The target is Protein yippee-like, from the 50 kb inversion clade.

Target sequence: MDPPATYRCRNCQTPIAYRDELLSKSYMVVVDPFGIQAKTGQAFLFSDARNIVFGQKQETNLITGVYTIASIFCSNCGEELGWKYLQASEARQKFKEGKFILELSKISKHF

Starting binder sequence: QPKYVLEANDKEVIRMAKMILERNGLSDDAFEEFLRELRKNPSLTPFQKFQTFLKIFRKYKSR

Here is the predicted structure of the unmutated complex.
Amino acid sequence: MDPPATYRCRNCQTPIAYRDELLSKSYMVVVDPFGIQAKTGQAFLFSDARNIVFGQKQETNLITGVYTIASIFCSNCGEELGWKYLQASEARQKFKEGKFILELSKISKHF
Amino acid sequence: QPKYVLEANDKEVIRMAKMILERNGLSDDAFEEFLRELRKNPSLTPFQKFQTFLKIFRKYKSR
């Protein structure tokens, strides 16, 4: 029997999400998008996550609408991993509620 | 640093690119060059398309 396929914190290898909890690979993170040093990275949407702590709730006004989110951090090492969607104002975005974004640069595959 | 997450599709990439150009006061020439590059390279992933945009943005920003 093979060990369960997981995505783990890249910094400390704490398991964060299972492979079968992956909902979409079709997200990207843009850092500092209005400055000369803008960078991009991939992000994955997951249905669940564990071994995390939440930051404060934030209301954000993004291109696709208004969201309430909370940053998520590895409970073992404190590395910021992404965020949880708490509430989405647009009907087309409601499927994100309760879901987790993990930045690909912050996680590693263990499968 | 501020972070944005978007769906990695052409519509979202183009909207973000346009917003970045407008916030930086850059001309329609940069946006037109970006659209031309997308037409030349239709097989690029949305990630690769945004990386293409960033190269163009940096070129025009440095002028």

All the structures and binding outcomes here come from computation, and none has been measured.

## Variant 1

Q: What happens when the starting binder takes Y4M and R58V?

A: Computed binding goes down, and the starting design remains the parent. There, Y4 in the binder's strand pairs its backbone with target V30 and rests against P33, F34 and L62. R58, in the binder's third helix, hydrogen-bonds to the backbone of target I36 and A38, which a valine side chain cannot do. The variant cannot be placed reliably on the target, so its contacts are unknown.

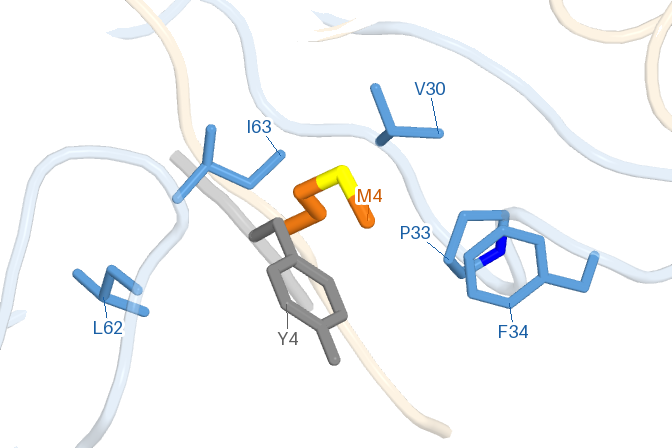
Y4M near target V30, P33, F34 and L62, with the old side chain gray, the new one orange and target residues blue. Throughout, dashed lines are the polar contacts of just the one model drawn; a bond that most other predictions lack is treated as absent in the text.

## Variant 2

Q: How do R15K and Q51D fare together?

A: The modelled interaction gets stronger, and this becomes the parent. In the binder's first helix, K15 lies against target I63 as arginine did. In the third, the shorter D51 only grazes target T40, giving up glutamine's hydrogen bond. These contacts do not explain the gain.

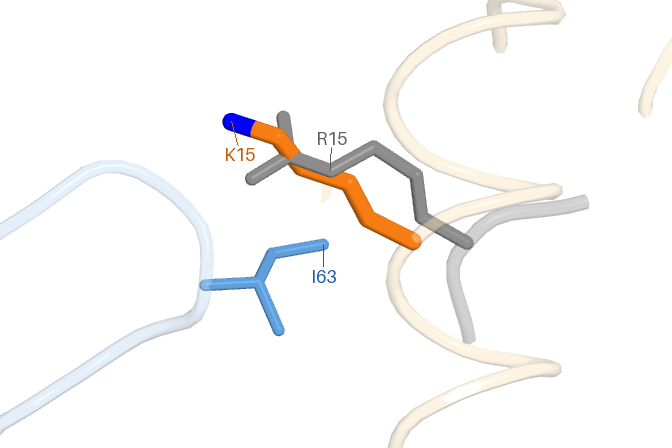
R15K beside target I63.

## Variant 3

Q: What about aromatic rings in the binder's strand, with K3W and V5F?

A: Predicted affinity falls, so the parent stays. W3 still meets target V29 and V31 and reaches E80, but loses lysine's salt bridge to E103. F5 keeps target W83 and I101, leaves Y27, and adds V29, A43, G82 and E103. Binder N24 and F57 also lose their contacts with target F34 and G35. The missing salt bridge may outweigh the added packing.

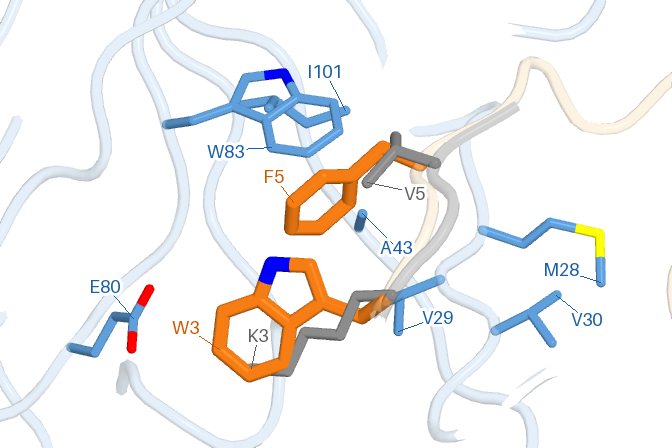
V5F and K3W among target V29, A43, E80, W83 and I101.

## Variant 4

Q: What do K15E and F47Y do?

A: The pair is computed to be unfavorable and is dropped. Binder E15 still touches target I63, with its charge reversed. Y47, in the third helix, keeps target M28 and Q42 and adds a hydrogen bond to the backbone of Y27. However, binder N24 and F57 again let go of target F34 and G35. Either change could be responsible.

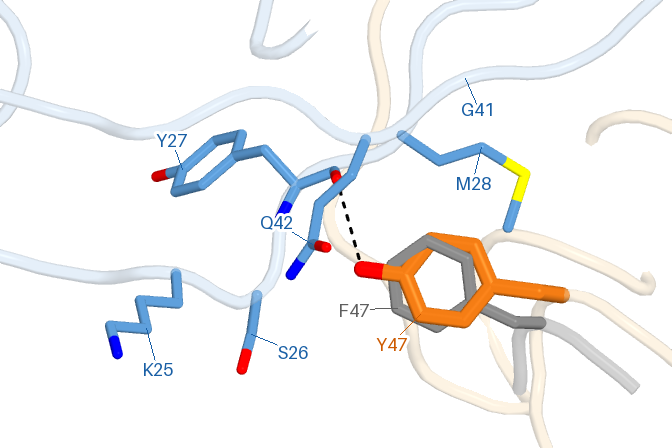
F47Y near target Y27, M28 and Q42.

## Variant 5

Q: What follows from K3H alone?

A: Computed binding goes down sharply, and the parent is kept. Binder K3 lies across target V29 and V31 and forms a salt bridge with E103, despite the like charge of K106 nearby. No dependable bound structure emerges with histidine. Being shorter and mostly uncharged, it probably cannot replace lysine's reach and charge.

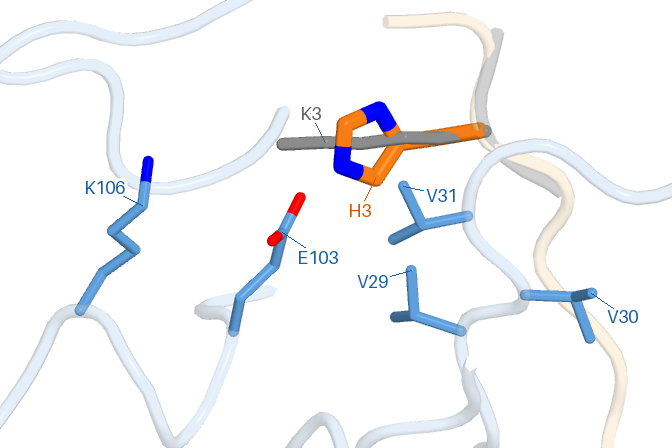
K3H near target V29, V31, E103 and K106.

## Variant 6

Q: How does the binder respond to Y4K with L54I?

A: It is expected to be a much weaker binder, so neither change is kept. Y4K puts a charge where the ring met nonpolar target P33, F34 and L62. L54I reshapes the third-helix side chain that touched target A38. The charge is a plausible culprit, but the variant's placement is too uncertain to show its contacts.

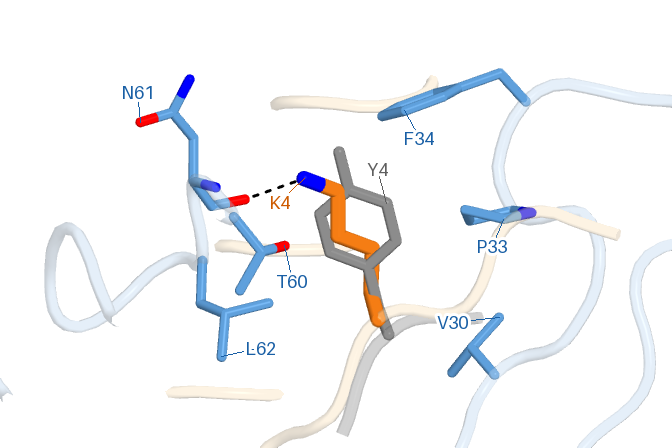
Y4K near target V30, P33, F34 and L62.

## Variant 7

Q: Where do Q1Y and F47M lead?

A: The modelled interaction gets weaker, and the parent stands. At the binder's tip, Y1 touches target D32 instead of V31. M47 keeps target Q42 but trades M28 for G41, perhaps covering less nonpolar surface than the ring did. Binder N24 and F57 also lose target F34 and G35.

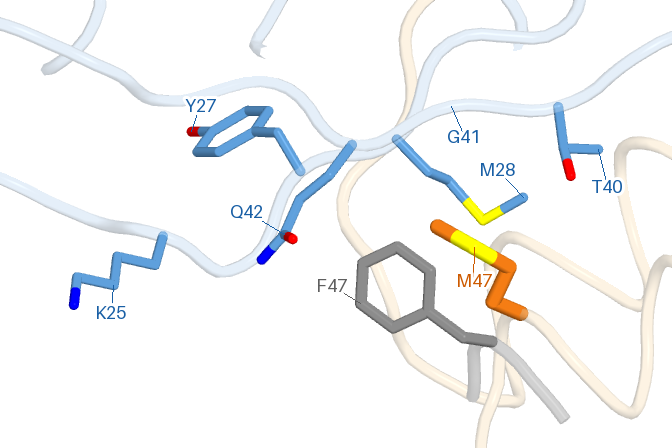
F47M near target M28, G41 and Q42.

## Variant 8

Q: What if two binder glutamates are replaced, through E7L and E12N?

A: Predicted affinity falls, and both glutamates stay. In the strand, L7 touches target S26 and Y27 but cannot keep the salt bridge to K96. In the first helix, the shorter N12 holds target I63 and loses T64. Binder A8 and F57 also part from target S26 and G35, so the cost has several possible sources.

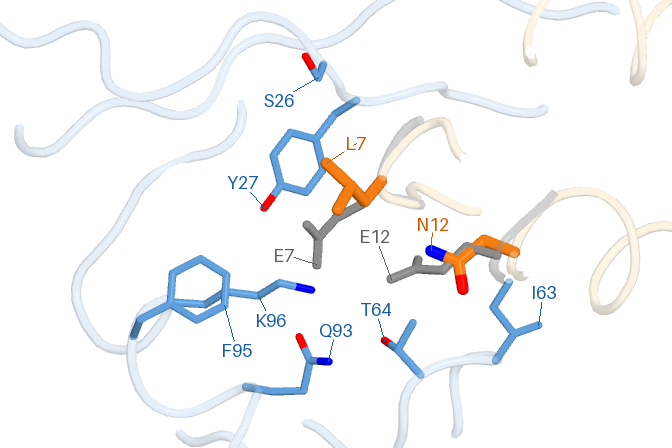
E7L and E12N with target S26, Y27, I63, T64 and K96.

## Variant 9

Q: What is the effect of Y4R with K15R?

A: The combination is computed to be strongly unfavorable and is discarded. Binder R4 keeps the backbone pairing with target V30 and touches P33 and F34, but loses L62. R15 meets target I63 as lysine did, while binder E12 loses T64. As with Y4K, a charge probably suits the nonpolar patch around position 4 poorly.

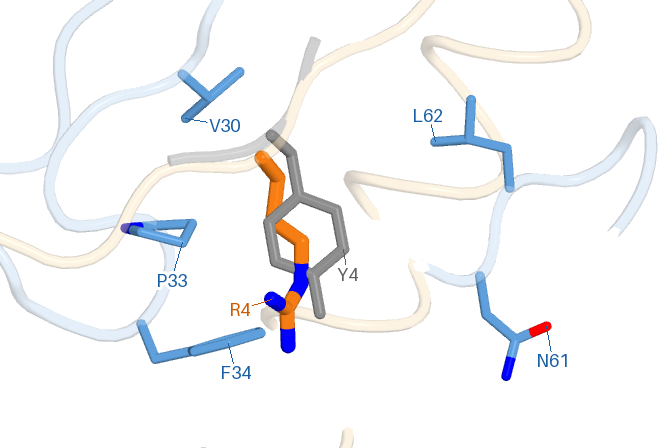
Y4R near target V30, P33, F34 and L62.

## Variant 10

Q: What does M19L do by itself?

A: Computed binding goes up, making this the parent. In the binder's first helix, M19 touched target F34 and I63, whereas L19 touches only F34. Binder M16 now reaches F34 too, and P2 meets target P33. The more compact leucine may let the binder settle more snugly around this nonpolar loop.

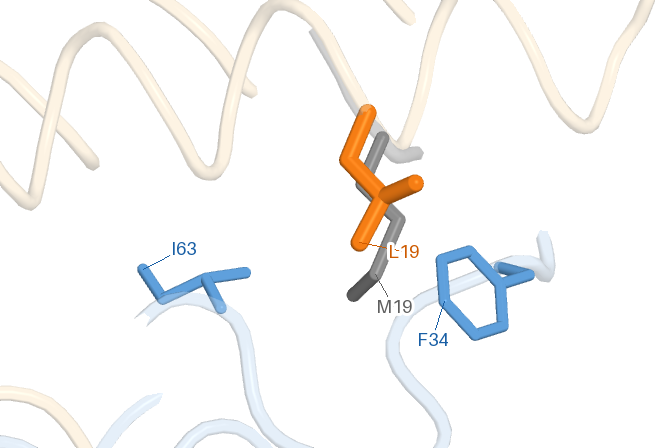
M19L beside target F34 and I63.

## Variant 11

Q: How do E12S and I20L play out in the binder's first helix?

A: Predicted affinity falls steeply, so the parent is retained. The small S12 loses target T64 and only brushes I63. L20 meets target P33 and F34 as isoleucine did, but binder M16 loses both, and P2 loses P33. Packing around that loop seems easily disturbed, though neither change is tested alone.

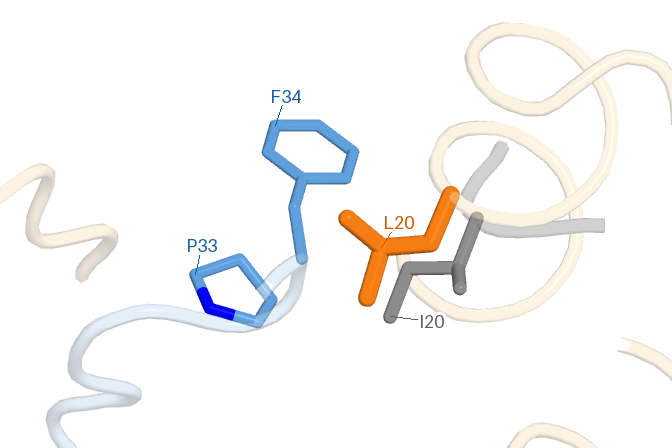
I20L beside target P33 and F34.

## Variant 12

Q: What comes of Q1P with F50M?

A: This is expected to be a stronger binder, and both changes carry forward. Binder P1 keeps target V31 and adds D32. M50 covers target M28, V30 and T40, just as phenylalanine did. Nearby, binder F47 gains target Y27, L54 gains K39, and D51 hydrogen-bonds to T40. Flexible methionine may help the third helix seat itself, although the proline could also contribute.

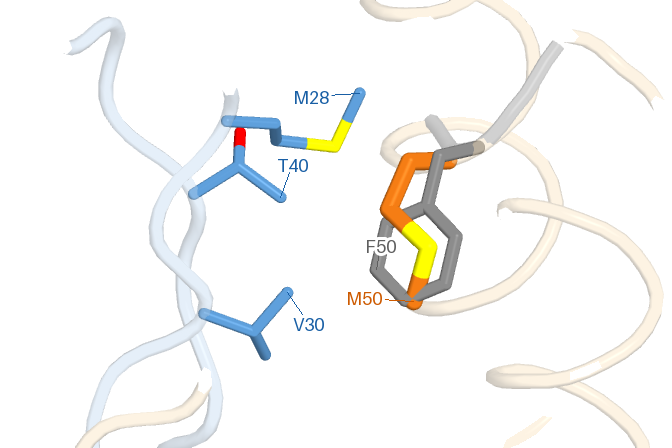
F50M against target M28, V30 and T40.

## Variant 13

Q: What happens with F47E and M50F in the binder's third helix?

A: The modelled interaction gets weaker, leaving the parent in place. E47 loses target Y27 and scarcely reaches M28 and Q42, where the ring had rested. F50 has the same partners as methionine, but binder L54 loses target K39. A carboxylate is probably a poor substitute for the ring, and undoing F50M may add to the cost.

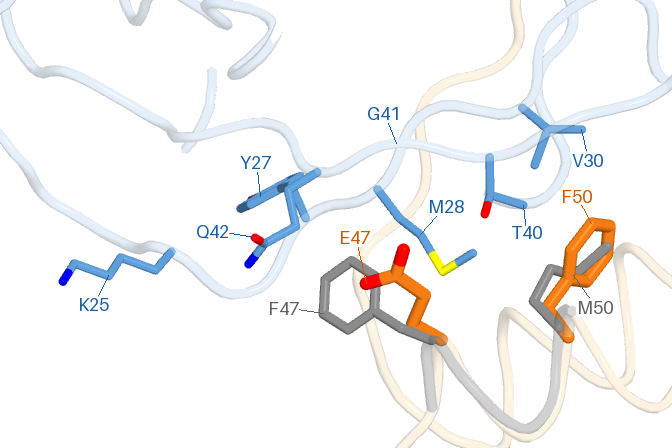
M50F and F47E with target Y27, M28, V30, T40 and Q42.

## Variant 14

Q: How does Y4N fare alongside P46A?

A: Computed binding goes down by a wide margin, and the variant is set aside. Binder N4 retains the backbone pairing with target V30 and the contact with L62, but loses P33, F34 and I63. Position 46, in the third helix, only skims target M28 with either residue. The likelier cause is that small, polar asparagine leaves the nonpolar patch uncovered.

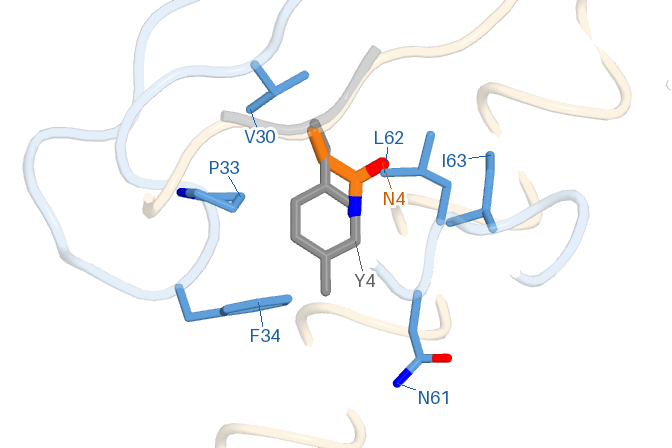
Y4N near target P33, F34, L62 and I63.

## Variant 15

Q: What about E7L paired with N24E?

A: These changes are computed to be unfavorable, and the parent continues. Binder L7 keeps target Y27 without the salt bridge to K96. In the first helix, E24 touches target F34 but loses the hydrogen bond to its backbone, plausibly because a carboxylate cannot donate one as asparagine can. Binder L19 also loses F34, E12 loses T64, and A8 shifts from Y27 to M28.

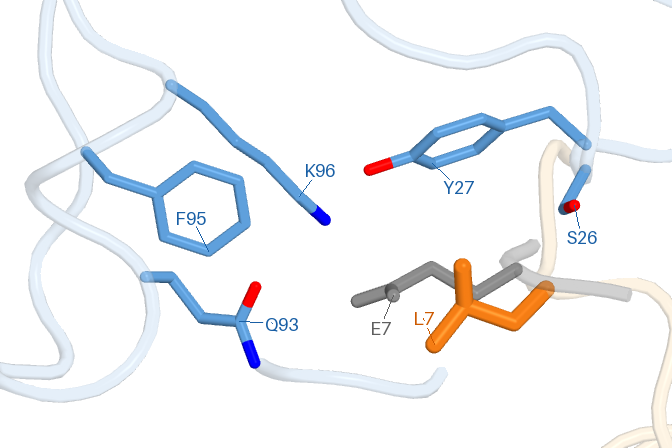
E7L near target Y27 and K96.

## Variant 16

Q: What does the single change P2I bring?

A: Predicted affinity rises, and I2 joins the parent. Just ahead of the binder's strand, it keeps proline's backbone pairing with target D32 and its contact with P33, and makes a further backbone hydrogen bond to D32. Unlike proline, isoleucine has a backbone NH to donate. That may explain the gain, even though binder P1 and K3 lose target V31.

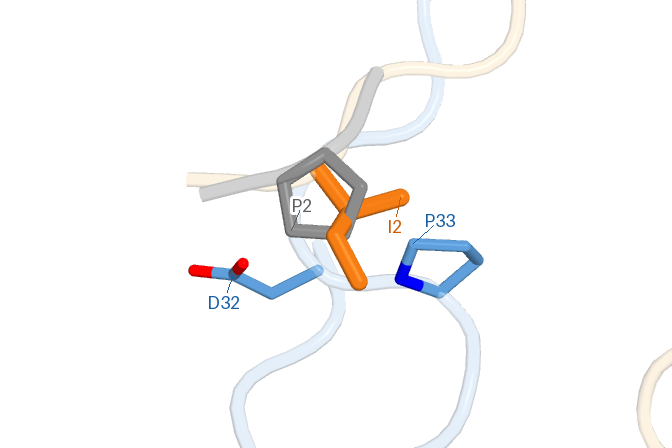
P2I beside target D32 and P33.

## Variant 17

Q: What do the tyrosines of V5Y and F47Y do together?

A: The modelled interaction gets stronger, and the parent takes both. Binder V5 touched target Y27 and W83. Y5 leaves Y27, spreads over V29, G82, W83, I101 and E103, and hydrogen-bonds to E103. Binder Y47 keeps its ring contacts and adds hydrogen bonds to the backbone of target K25 and Y27.

Both tyrosines seem to combine packing with a useful polar group, but the credit cannot be divided. The earlier setbacks with V5F and F47Y may have come from their companions, K3W and K15E.

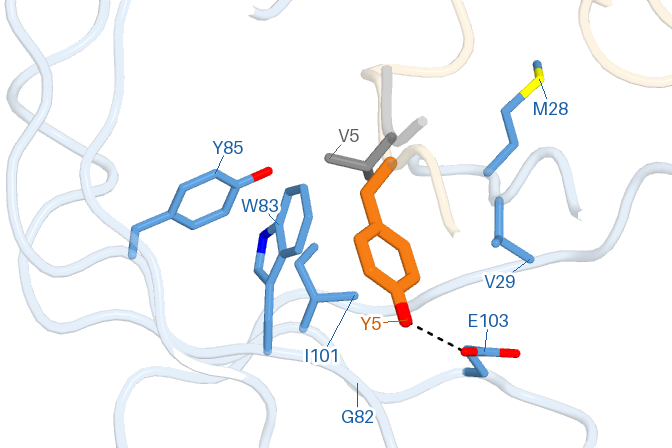
V5Y among target V29, G82, W83, I101 and E103.

## Variant 18

Q: What does Y4I do alone?

A: Computed binding is about unchanged, and the parent keeps tyrosine. Binder I4 preserves the pairing with target V30 and the contacts with P33, F34 and L62. It loses I63, including a hydrogen bond to that residue's backbone. Nonpolar coverage therefore seems to matter more than the ring or its hydroxyl. Methionine is nonpolar too, but its poor showing came together with R58V.

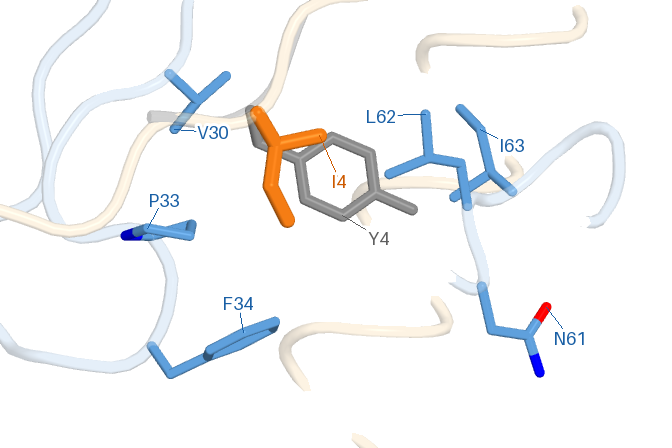
Y4I near target P33, F34, L62 and I63.

## Variant 19

Q: And what is the effect of E7Q?

A: Predicted affinity holds about steady, so the parent keeps E7. Binder Q7 stays against target Y27 but loses K96 and its salt bridge. That bridge appears dispensable, which suggests that the E7L variants suffered from their companion changes or from leucine itself.

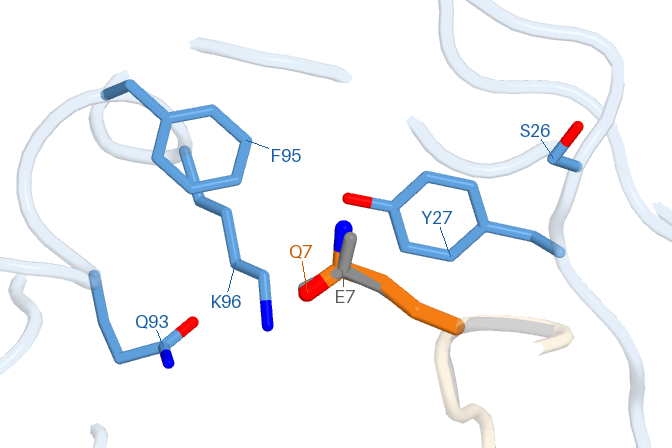
E7Q near target Y27 and K96.

## The resulting design

The best design overall is variant 17, which carries Q1P, P2I, V5Y, R15K, M19L, F47Y, F50M and Q51D. It is expected to be a far stronger binder than the start, and its interface is modelled with confidence.

Final binder sequence: PIKYYLEANDKEVIKMAKLILERNGLSDDAFEEFLRELRKNPSLTPYQKMDTFLKIFRKYKSR

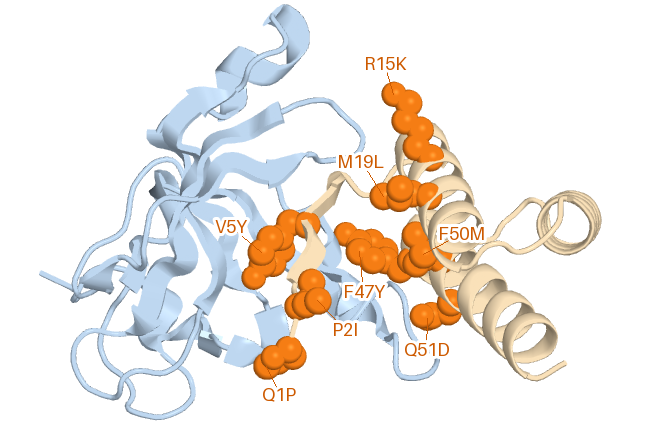
The whole final complex, with the target pale blue, the binder pale orange and the side chains that differ from the start as orange spheres.

## What the target wants

The predictions favor a binder strand that pairs, through positions 2, 4, 6 and 8, with the backbone of target D32, V30, M28 and S26. Position 2 does better with isoleucine, which offers a backbone NH, than with proline. Position 3 favors lysine reaching target E103. Position 4 suits tyrosine or isoleucine over target P33, F34 and L62, and the preferred design has tyrosine at 5, against target W83 and I101. Position 7 accepts glutamate or glutamine.

In the binder's first helix, the predictions favor nonpolar M16, L19 and I20 around target F34, with N24 bonding to its backbone. In the third helix, they favor an aromatic ring at 47 and methionine at 50 over target M28, with R58 retained beside target I36 and A38.

The clearest things to avoid are histidine at binder position 3 and charged or small polar residues at 4. Replacing the ring at 47 with a nonaromatic side chain, or shortening E12, also accompanies weaker predicted binding. Apart from K3H, these warnings rest on paired changes, so they are less certain.